# Minibinder swaps against GspF

The target was general secretion pathway protein GspF from a Gammaproteobacteria bacterium.

Target sequence: MMKRPATLEKYIDLVEQALFEVEELRFSVEFDEEFMEGALNFVDILEQQLTDLLSSLKEDRYEFGNEDLPFMTIVKGQSNLILPFKGLLNLINNTHRKGLETAAE

Starting binder, an 87-residue minibinder: SSEKEQLAEVIARLAEKFAEKLGVLEEMKDALRRLRRELRDVVREVEEEFGEEDESDDVIYLVYQKQRVKLNAFMAQVEAEVRRQAQ

Predicted complex (target, then binder):
């Protein structure tokens, strides 16, 4: 459904957007504490894992691979109610595993 | 006595400013709670309809993005109104 980015710069934009979504999630946990209590356990970890990925991309240390990125453990363990941006995280992981989108064929 | 009266006036002024900020915060909390409830309904409906995790994940994220744009616009309006009232 969502297309993988065609350039490294756009891939970086996706990861930056994911970090923005994590910040919004952290903010919303404060306002819906009963529902979002479990989110506090993984939000710091998710943020760190995305920050590490972003740093590797910006510092030219990043390599595509054929294994899931570390944050996929969190994605698979949480419902869409808690983590409503799984689609973005799936896209980032698919890009990691399949590479940048090639020119249309 | 005069010193205590001056301190009481400062405390009252600070309390008034704090109450104004709490009002803005409460409106923001209510808006976030409403957004969360709406998202709950969408998630339930999409997962009942499609069931598939990847496809549902994509649809839910797209809806979430649209609702977040509305929330951000609302929050900006609340902030602007508070500034107008503080003048």
């Amino acid at each position: 459904m969502m297309k993988r980015p065609a350039t490294l710069e756009k891939y970086i934009d996706l990861v930056e957007q994911a970090l923005f979504e994590v910040e919004e999630l952290r903010f919303s946990v404060e306002f819906d504490e009963e529902f979002m209590e479990g989110a506090l356990n993984f939000v710091d970890i998710l943020e760190q894992q995305l920050t590490d990925l972003l740093s590797s991309l910006k510092e030219d240390r990043y390599e595509f691979g054929n294994e899931d990125l570390p944050f996929m453990t969190i994605v698979k363990g949480q419902s869409n109610l808690i983590l409503p941006f799984k689609g973005l995280l799936n896209l980032i992981n698919n890009t990691h595993r399949k590479g940048l989108e090639t020119a249309a064929e | 006595s005069s010193e205590k009266e001056q301190l009481a006036e400062v405390i009252a002024r600070l309390a008034e400013k704090f109450a104004e900020k709490l009002g803005v915060l409460e409106e923001m909390k209510d808006a976030l709670r409403r957004l969360r409830r709406e998202l709950r309904d969408v998630v339930r409906e999409v997962e009942e309809e499609f069931g598939e995790e990847d496809e549902s994940d994509d649809v839910i994220y797209l809806v979430y993005q649209k609702q977040r744009v509305k929330l951000n616009a609302f929050m900006a309006q609340v902030e602007a109104e508070v500034r107008r009232q503080a003048q």

All structures and binding effects described here were computed rather than measured.

## Round 1: D58E

The D58E variant's predicted affinity was about the same as the starting design's. On the binder's third helix, Asp58 had only grazed target Met1, Met2 and Gly87. The longer glutamate packed against both methionines and hydrogen-bonded to their backbone, but binder Tyr64 lost its hydrogen bond to target Glu21, perhaps cancelling the gain. The starting design remained the template for further swaps.

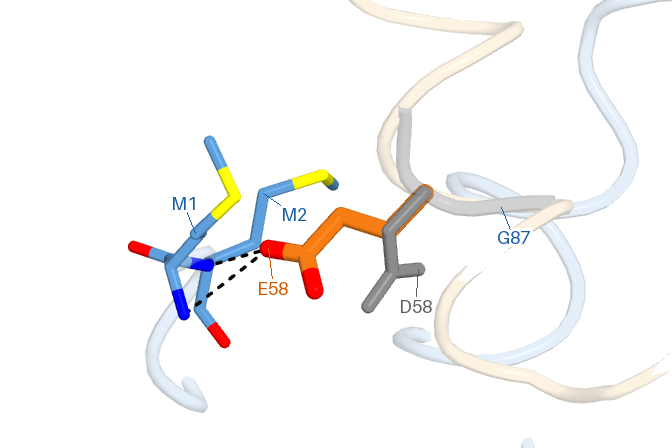
D58E near target Met1, Met2 and Gly87, with the old side chain gray, the new one orange and target residues blue. The close-ups each come from a single predicted structure, whose polar contacts are dashed; the text goes by what most predictions agree on, which may be fewer bonds.

## Round 2: F18Y/R36Y/M75R

With F18Y/R36Y/M75R, binding was predicted to be better. Binder position 18, on the first helix, made no steady contact before or after. On the second helix, Tyr36 kept the arginine's hydrogen bond to target Ser28 and its packing on Phe35 and Met36, and added packing on Ser28. On the third, Arg75 reached the target where methionine had not, forming a salt bridge with Glu24 and lying against Phe27. Arginine suits such neighbors, having a charged tip on a greasy stem, though no swap could be credited alone. All three entered the template.

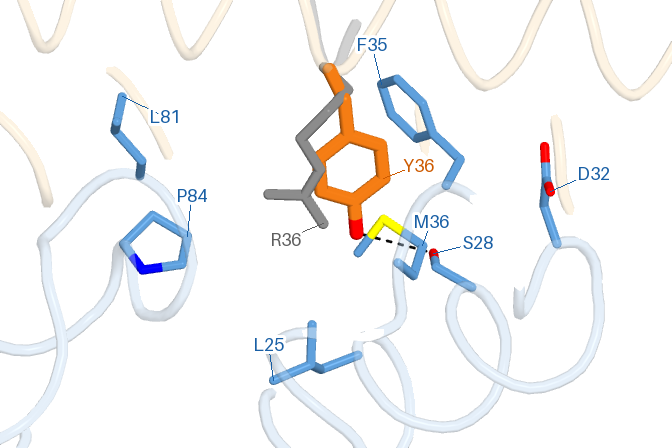
R36Y with target Ser28, Asp32, Phe35 and Met36 among the surrounding residues.

## Round 3: Y36H

Y36H underperformed the template in predicted binding. Histidine preserved the packing on target Ser28, Phe35 and Met36 and added contact with Asp32, but its hydrogen bond went to Asp32 instead of Ser28. The smaller ring may have filled this site less well. The binder kept Tyr36.

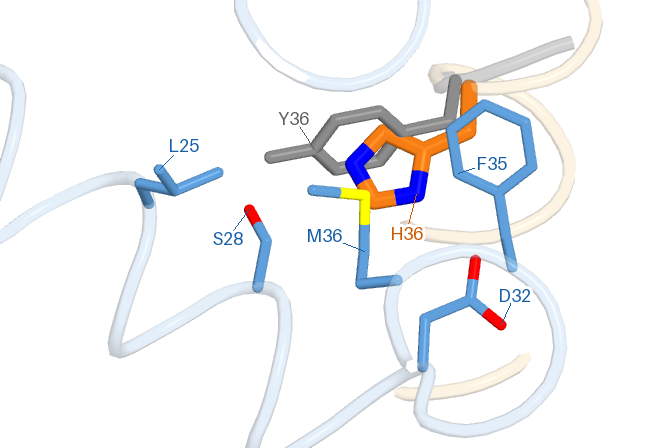
Y36H beside target Ser28, Asp32, Phe35 and Met36.

## Round 4: E55G/R68F/V78N

Introducing E55G/R68F/V78N sharply decreased predicted affinity, and the binder could no longer be placed reliably. Its loop residue Glu55 had made no steady contact. On its third helix, however, Arg68 had paired with target Glu21 and packed on Phe20, while Val78 had rested against target Phe27 and Phe31. Losing a charge pair or putting a polar amide against aromatic rings could each have hurt. The set was dropped.

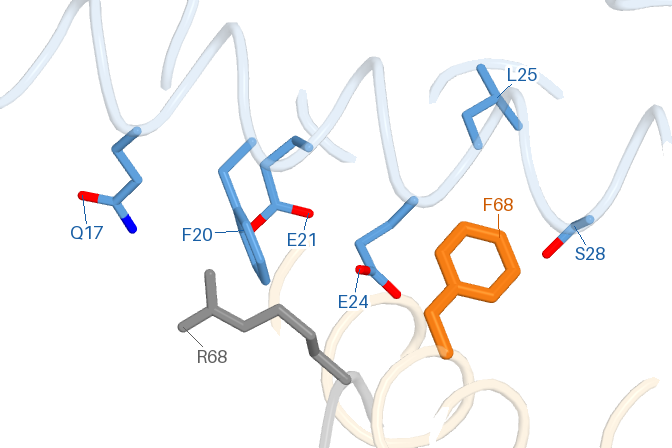
R68F overlaid on the earlier pose, near target Phe20, Glu21 and Glu24.

## Round 5: L14V

L14V was predicted to raise binding. Neither leucine nor valine at this first-helix position touched the target steadily, and elsewhere binder Lys29 and Val43 lost their packing on target Phe31 and Asn80, respectively. The contacts did not explain the gain, although a smaller side chain might have changed how the helices settled. Val14 joined the template.

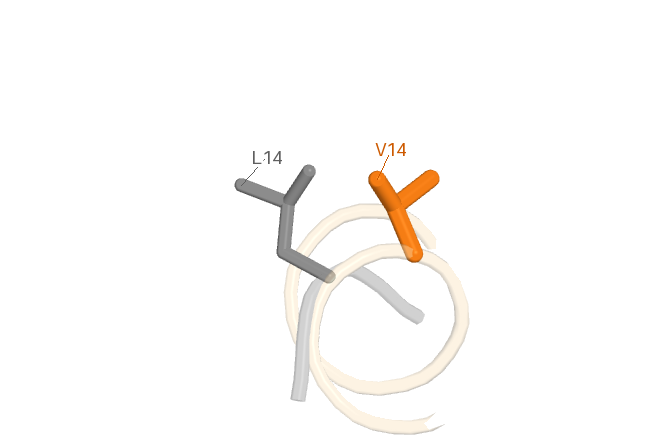
L14V with the old binder overlaid on the new pose and no target residue close enough to draw.

## Round 6: R40W

The R40W variant's computed affinity was far lower than the template's. Arg40, on the binder's second helix, had formed a salt bridge with target Asp32 and packed on Phe35. Tryptophan lost both and lay against target Met36 instead. A bulky, neutral ring was apparently a poor substitute for a flexible cation beside that aspartate, and Arg40 stayed.

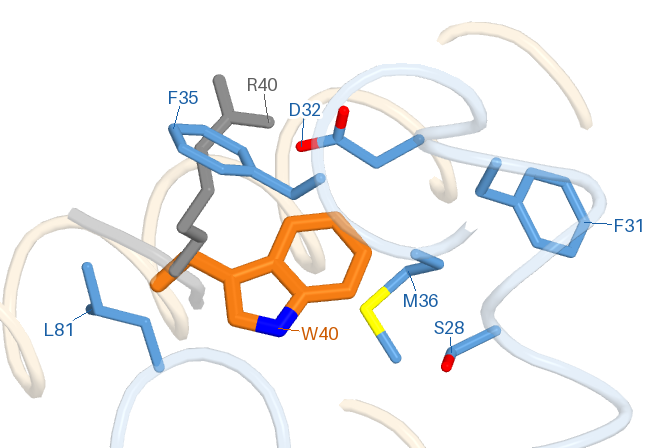
R40W near target Asp32, Phe35 and Met36.

## Round 7: F50Y

With F50Y, binding was expected to be poorer. Neither ring at this second-helix position contacted the target steadily. Binder Val43 regained its packing on target Asn80 while binder Glu55 lost a contact with target Met1, which offered no clear explanation. Phe50 was retained.

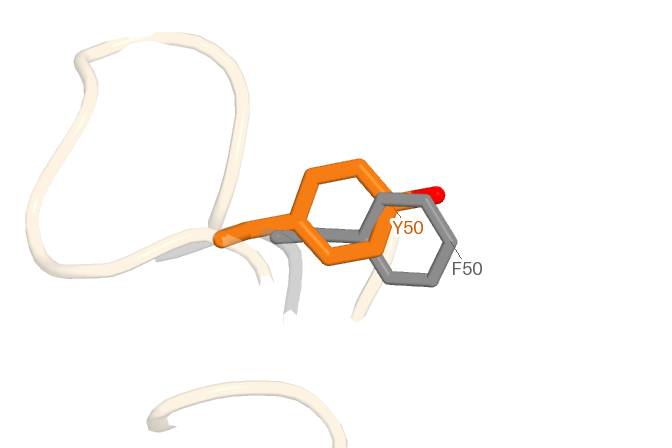
F50Y, with no target residue close enough to draw.

## Round 8: A15Q

A15Q roughly matched the template in predicted binding. Neither alanine nor the longer, polar glutamine engaged the target from this spot on the binder's first helix. The template was unchanged.

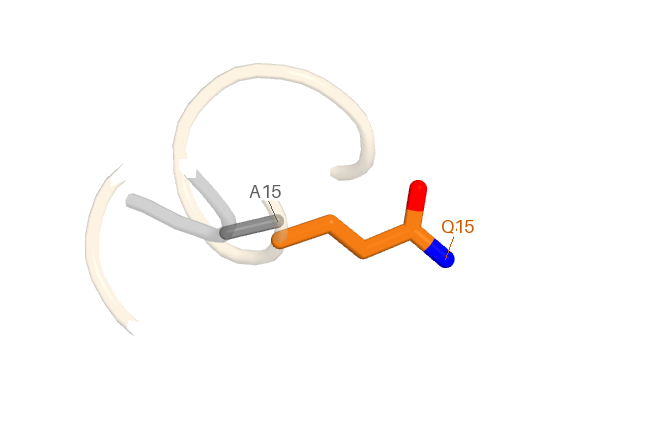
A15Q, with no target residue within drawing range.

## Round 9: Y36R/R37Q/R75V

Introducing Y36R/R37Q/R75V greatly decreased predicted affinity. Binder Tyr36 had by now been packing on target Phe27, Ser28 and Phe31. Arginine instead lay on Phe35 and Met36 and paired with Asp32, which lost its salt bridge to binder Arg40. Binder Arg37 had only brushed that aspartate, and glutamine made no steady contact. Val75 gave up both the salt bridge to target Glu24 and the packing on Phe27. Uncovering the target's Phe27 and Phe31 was a plausible cost, but the swaps were not separated. None was kept.

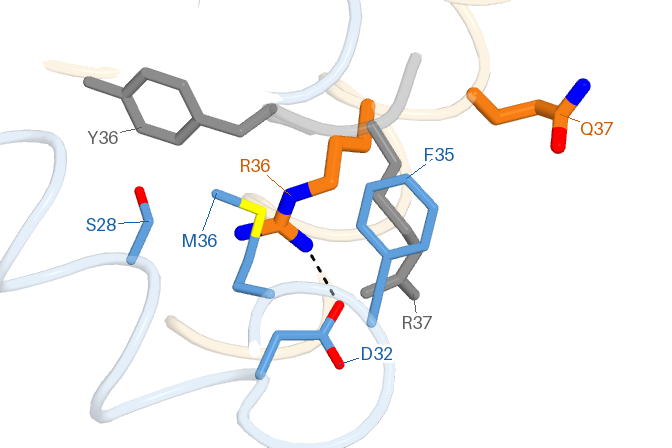
Y36R and R37Q near target Ser28, Asp32, Phe35 and Met36, with the old binder overlaid on the new pose.

## Round 10: Y64R

Y64R was predicted to strengthen binding. On the binder's third helix, Tyr64 had been packing only on target Pro84. Arginine kept that contact, added Phe85 and Glu21, and formed a salt bridge with the glutamate. Its stem and tip seemed well matched to a hydrophobic patch with an acidic edge.

The pose also shifted. Gln6, Leu7 and Val10 of the binder's first helix came to rest on target Leu81, Pro84 and Phe35, respectively. On its second helix, Leu32 and Arg33 left target Phe31, and Tyr36 left Phe27. The gain may therefore have reflected the new seating as well as the charge pair. This variant became the template.

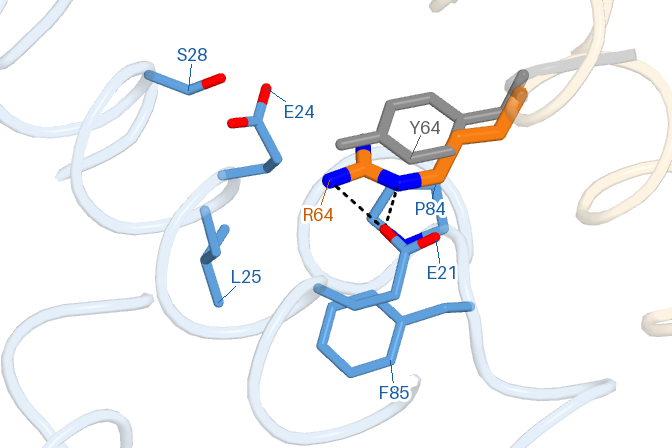
Y64R with target Glu21, Glu24, Pro84 and Phe85.

## Round 11: A15Q

On this template, the A15Q variant's predicted affinity was far lower, and no dependable pose emerged. Binder Ala15 still had no steady target contact, so the cause was unclear. With the first helix now against the target, a swap tolerated in round 8 may have disturbed its seating. Ala15 stayed.

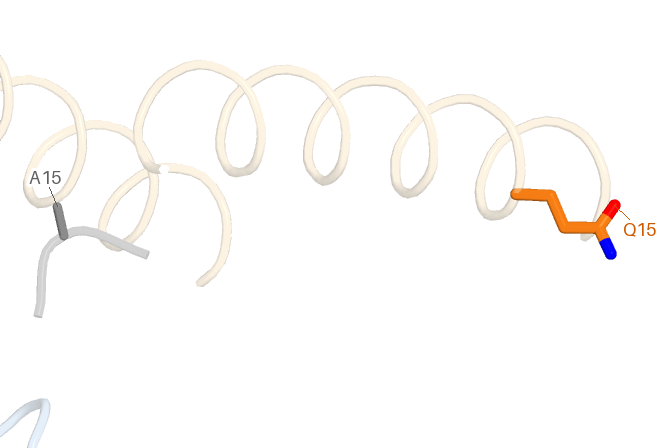
A15Q overlaid on the earlier pose, with no target residue close enough to draw.

## Round 12: D58Y/I60N/R75S

With D58Y/I60N/R75S, binding was expected to be much poorer, and the docking became uncertain. Binder Asp58 had only skimmed the target, but Ile60 had packed on target Asn80 and Pro84, and Arg75 had engaged Glu24 and Phe27. Asparagine offered less hydrophobic surface and serine neither reach nor charge, while tyrosine added bulk. Any of these could have contributed, and all were discarded.

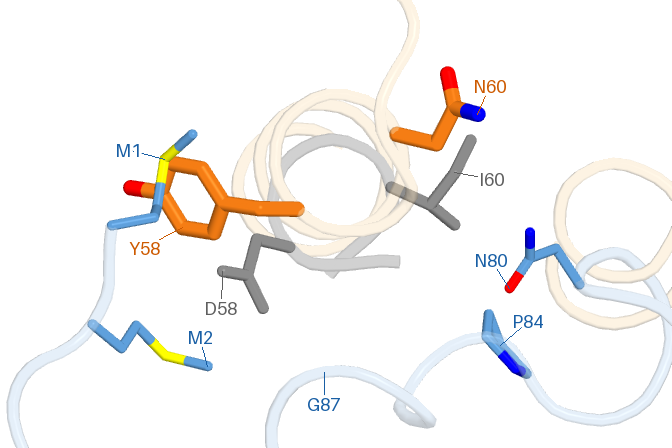
I60N and D58Y overlaid on the earlier pose, near target Met1, Met2, Asn80, Pro84 and Gly87.

## Round 13: V63A

V63A fell far short of the template in predicted binding and gave no trustworthy pose. Binder Val63 had made no steady target contact, so the interface did not account for this. Trimming it may have loosened the packing that supported the third helix. The valine was kept.

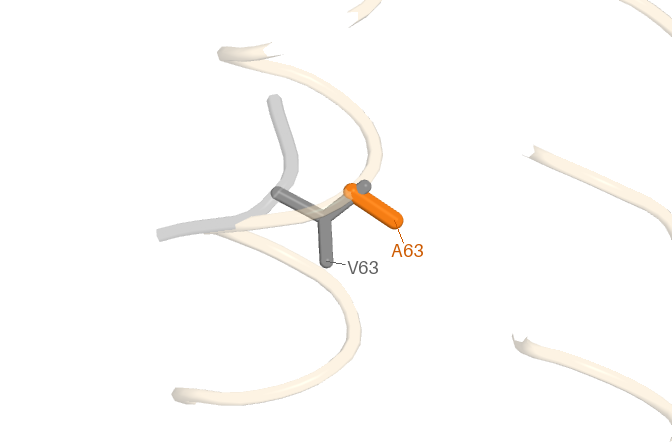
V63A, with no target residue near enough to show.

## Round 14: E3L/L7M/Q65S

Introducing E3L/L7M/Q65S steeply decreased predicted affinity and left the binder's placement unresolved. Binder Glu3 had been at the fringe of target Asn80 and Leu81, and binder Gln65 at the fringe of Gln17. Only Leu7 had packed steadily, on target Pro84. That made its replacement by flexible methionine a suspect, though an unproven one. The template stood.

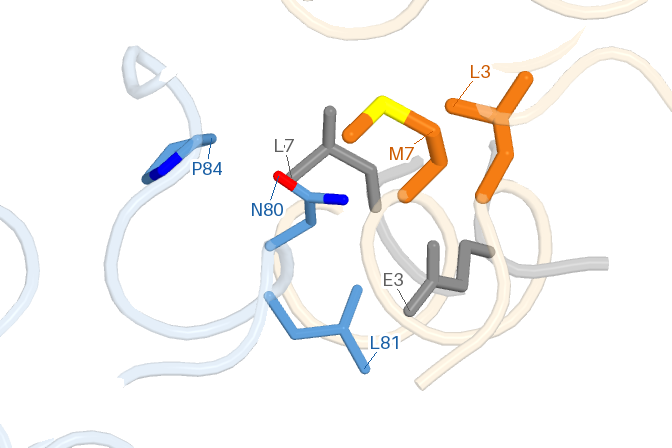
L7M and E3L overlaid on the earlier pose, beside target Asn80, Leu81 and Pro84.

## Round 15: Y61R

Y61R was predicted to lower binding drastically, with no reliable complex. From the binder's third helix, Tyr61 had packed on target Met2, Glu21, Phe85 and Leu88 and hydrogen-bonded to Gln17 and Glu21. Arginine probably could not reproduce that pairing of a broad ring with a well-placed hydroxyl, despite the nearby acid. Tyr61 remained.

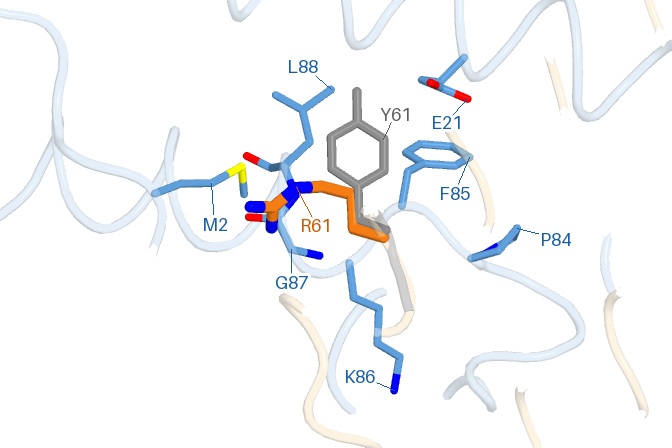
Y61R overlaid on the earlier pose, among target Met2, Glu21, Phe85 and Leu88.

## Round 16: L7Y

The L7Y variant's modelled affinity was far below the template's, and its pose was in doubt. Binder Leu7 had sat against target Pro84, where a large, rigid ring may not have fitted. Together with round 14, this suggested a site sensitive to side-chain shape. Leucine was retained.

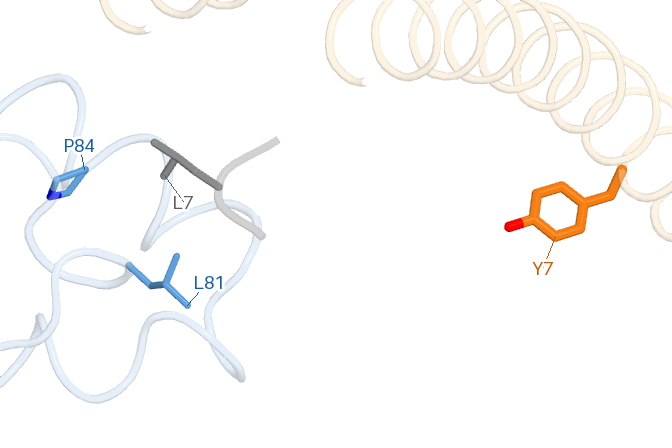
L7Y overlaid on the earlier pose, next to target Leu81 and Pro84.

## Round 17: E55A/I60M/R68F

With E55A/I60M/R68F, binding was predicted to be much weaker, again without a credible pose. Binder Glu55 had scarcely reached target Asn80, whereas Ile60 had packed on Asn80 and Pro84. Binder Arg68 had lain against target Phe20 and formed salt bridges with Glu21 and Glu24, which phenylalanine could not make. This echoed round 4, although R68F was never tested alone. The set was dropped.

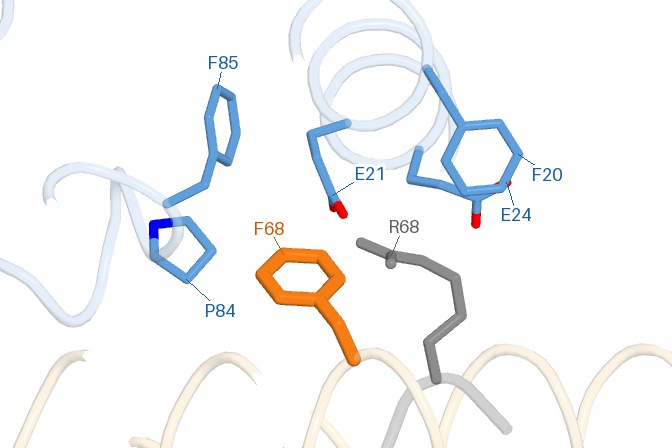
R68F near target Phe20, Glu21 and Glu24.

## Round 18: E79A

E79A left predicted affinity essentially unchanged. Neither side chain at this position on the binder's third helix contacted the target steadily, and the charge seemed dispensable. The template kept Glu79.

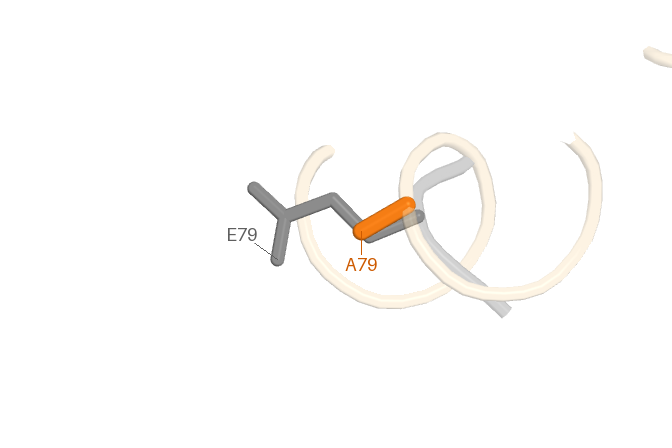
E79A, with no target residue close enough to draw.

## The final design

The best design overall was the template from round 10, carrying L14V/F18Y/R36Y/Y64R/M75R. It was predicted to bind far better than the start, with a confidently modelled interface.

Final sequence: SSEKEQLAEVIARVAEKYAEKLGVLEEMKDALRRLYRELRDVVREVEEEFGEEDESDDVIYLVRQKQRVKLNAFRAQVEAEVRRQAQ

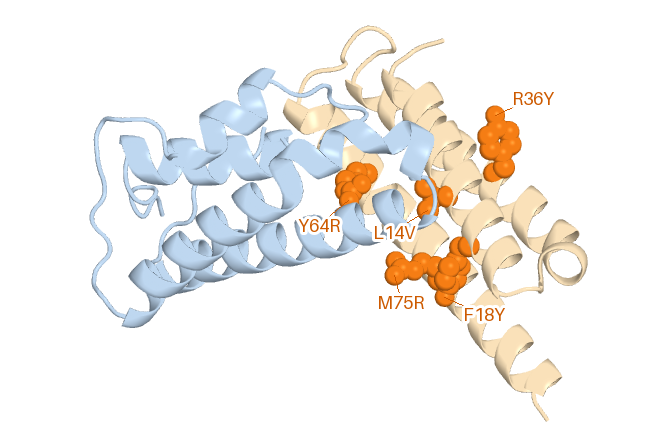
The final complex, with the target pale blue, the binder pale orange and side chains that differ from the start as orange spheres.

## What the predictions favored against GspF

The predictions favored arginines at binder positions 64, 68 and 75, pairing with target Glu21 and Glu24 while packing on nearby Phe20, Phe27, Pro84 and Phe85. Only Arg64's benefit was isolated. Position 61 called for tyrosine, with its ring on target Met2, Phe85 and Leu88 and hydrogen bonds to Gln17 and Glu21. Aliphatic Leu7 and Ile60 covered target Pro84, and binder Asp57, never varied, hydrogen-bonded to target Asn80 and Asn90.

In the final pose, the binder's first helix had taken over the target's aromatic patch from the second. Binder Val10, Val14, Lys17, Tyr18 and Lys21 together covered target Phe27, Phe31 and Phe35, while binder Arg13 paired with target Asp32. These contacts suggested nonpolar surface there, with a cation beside the acid.

The predictions argued against removing the positive charges facing the target's acids, replacing Tyr61 with arginine, or putting a bulky ring at position 7. They also warned against assuming that residues outside the interface were free to change: swaps at binder positions 15, 50 and 63 all lowered predicted binding, and A15Q did so only after the pose had shifted.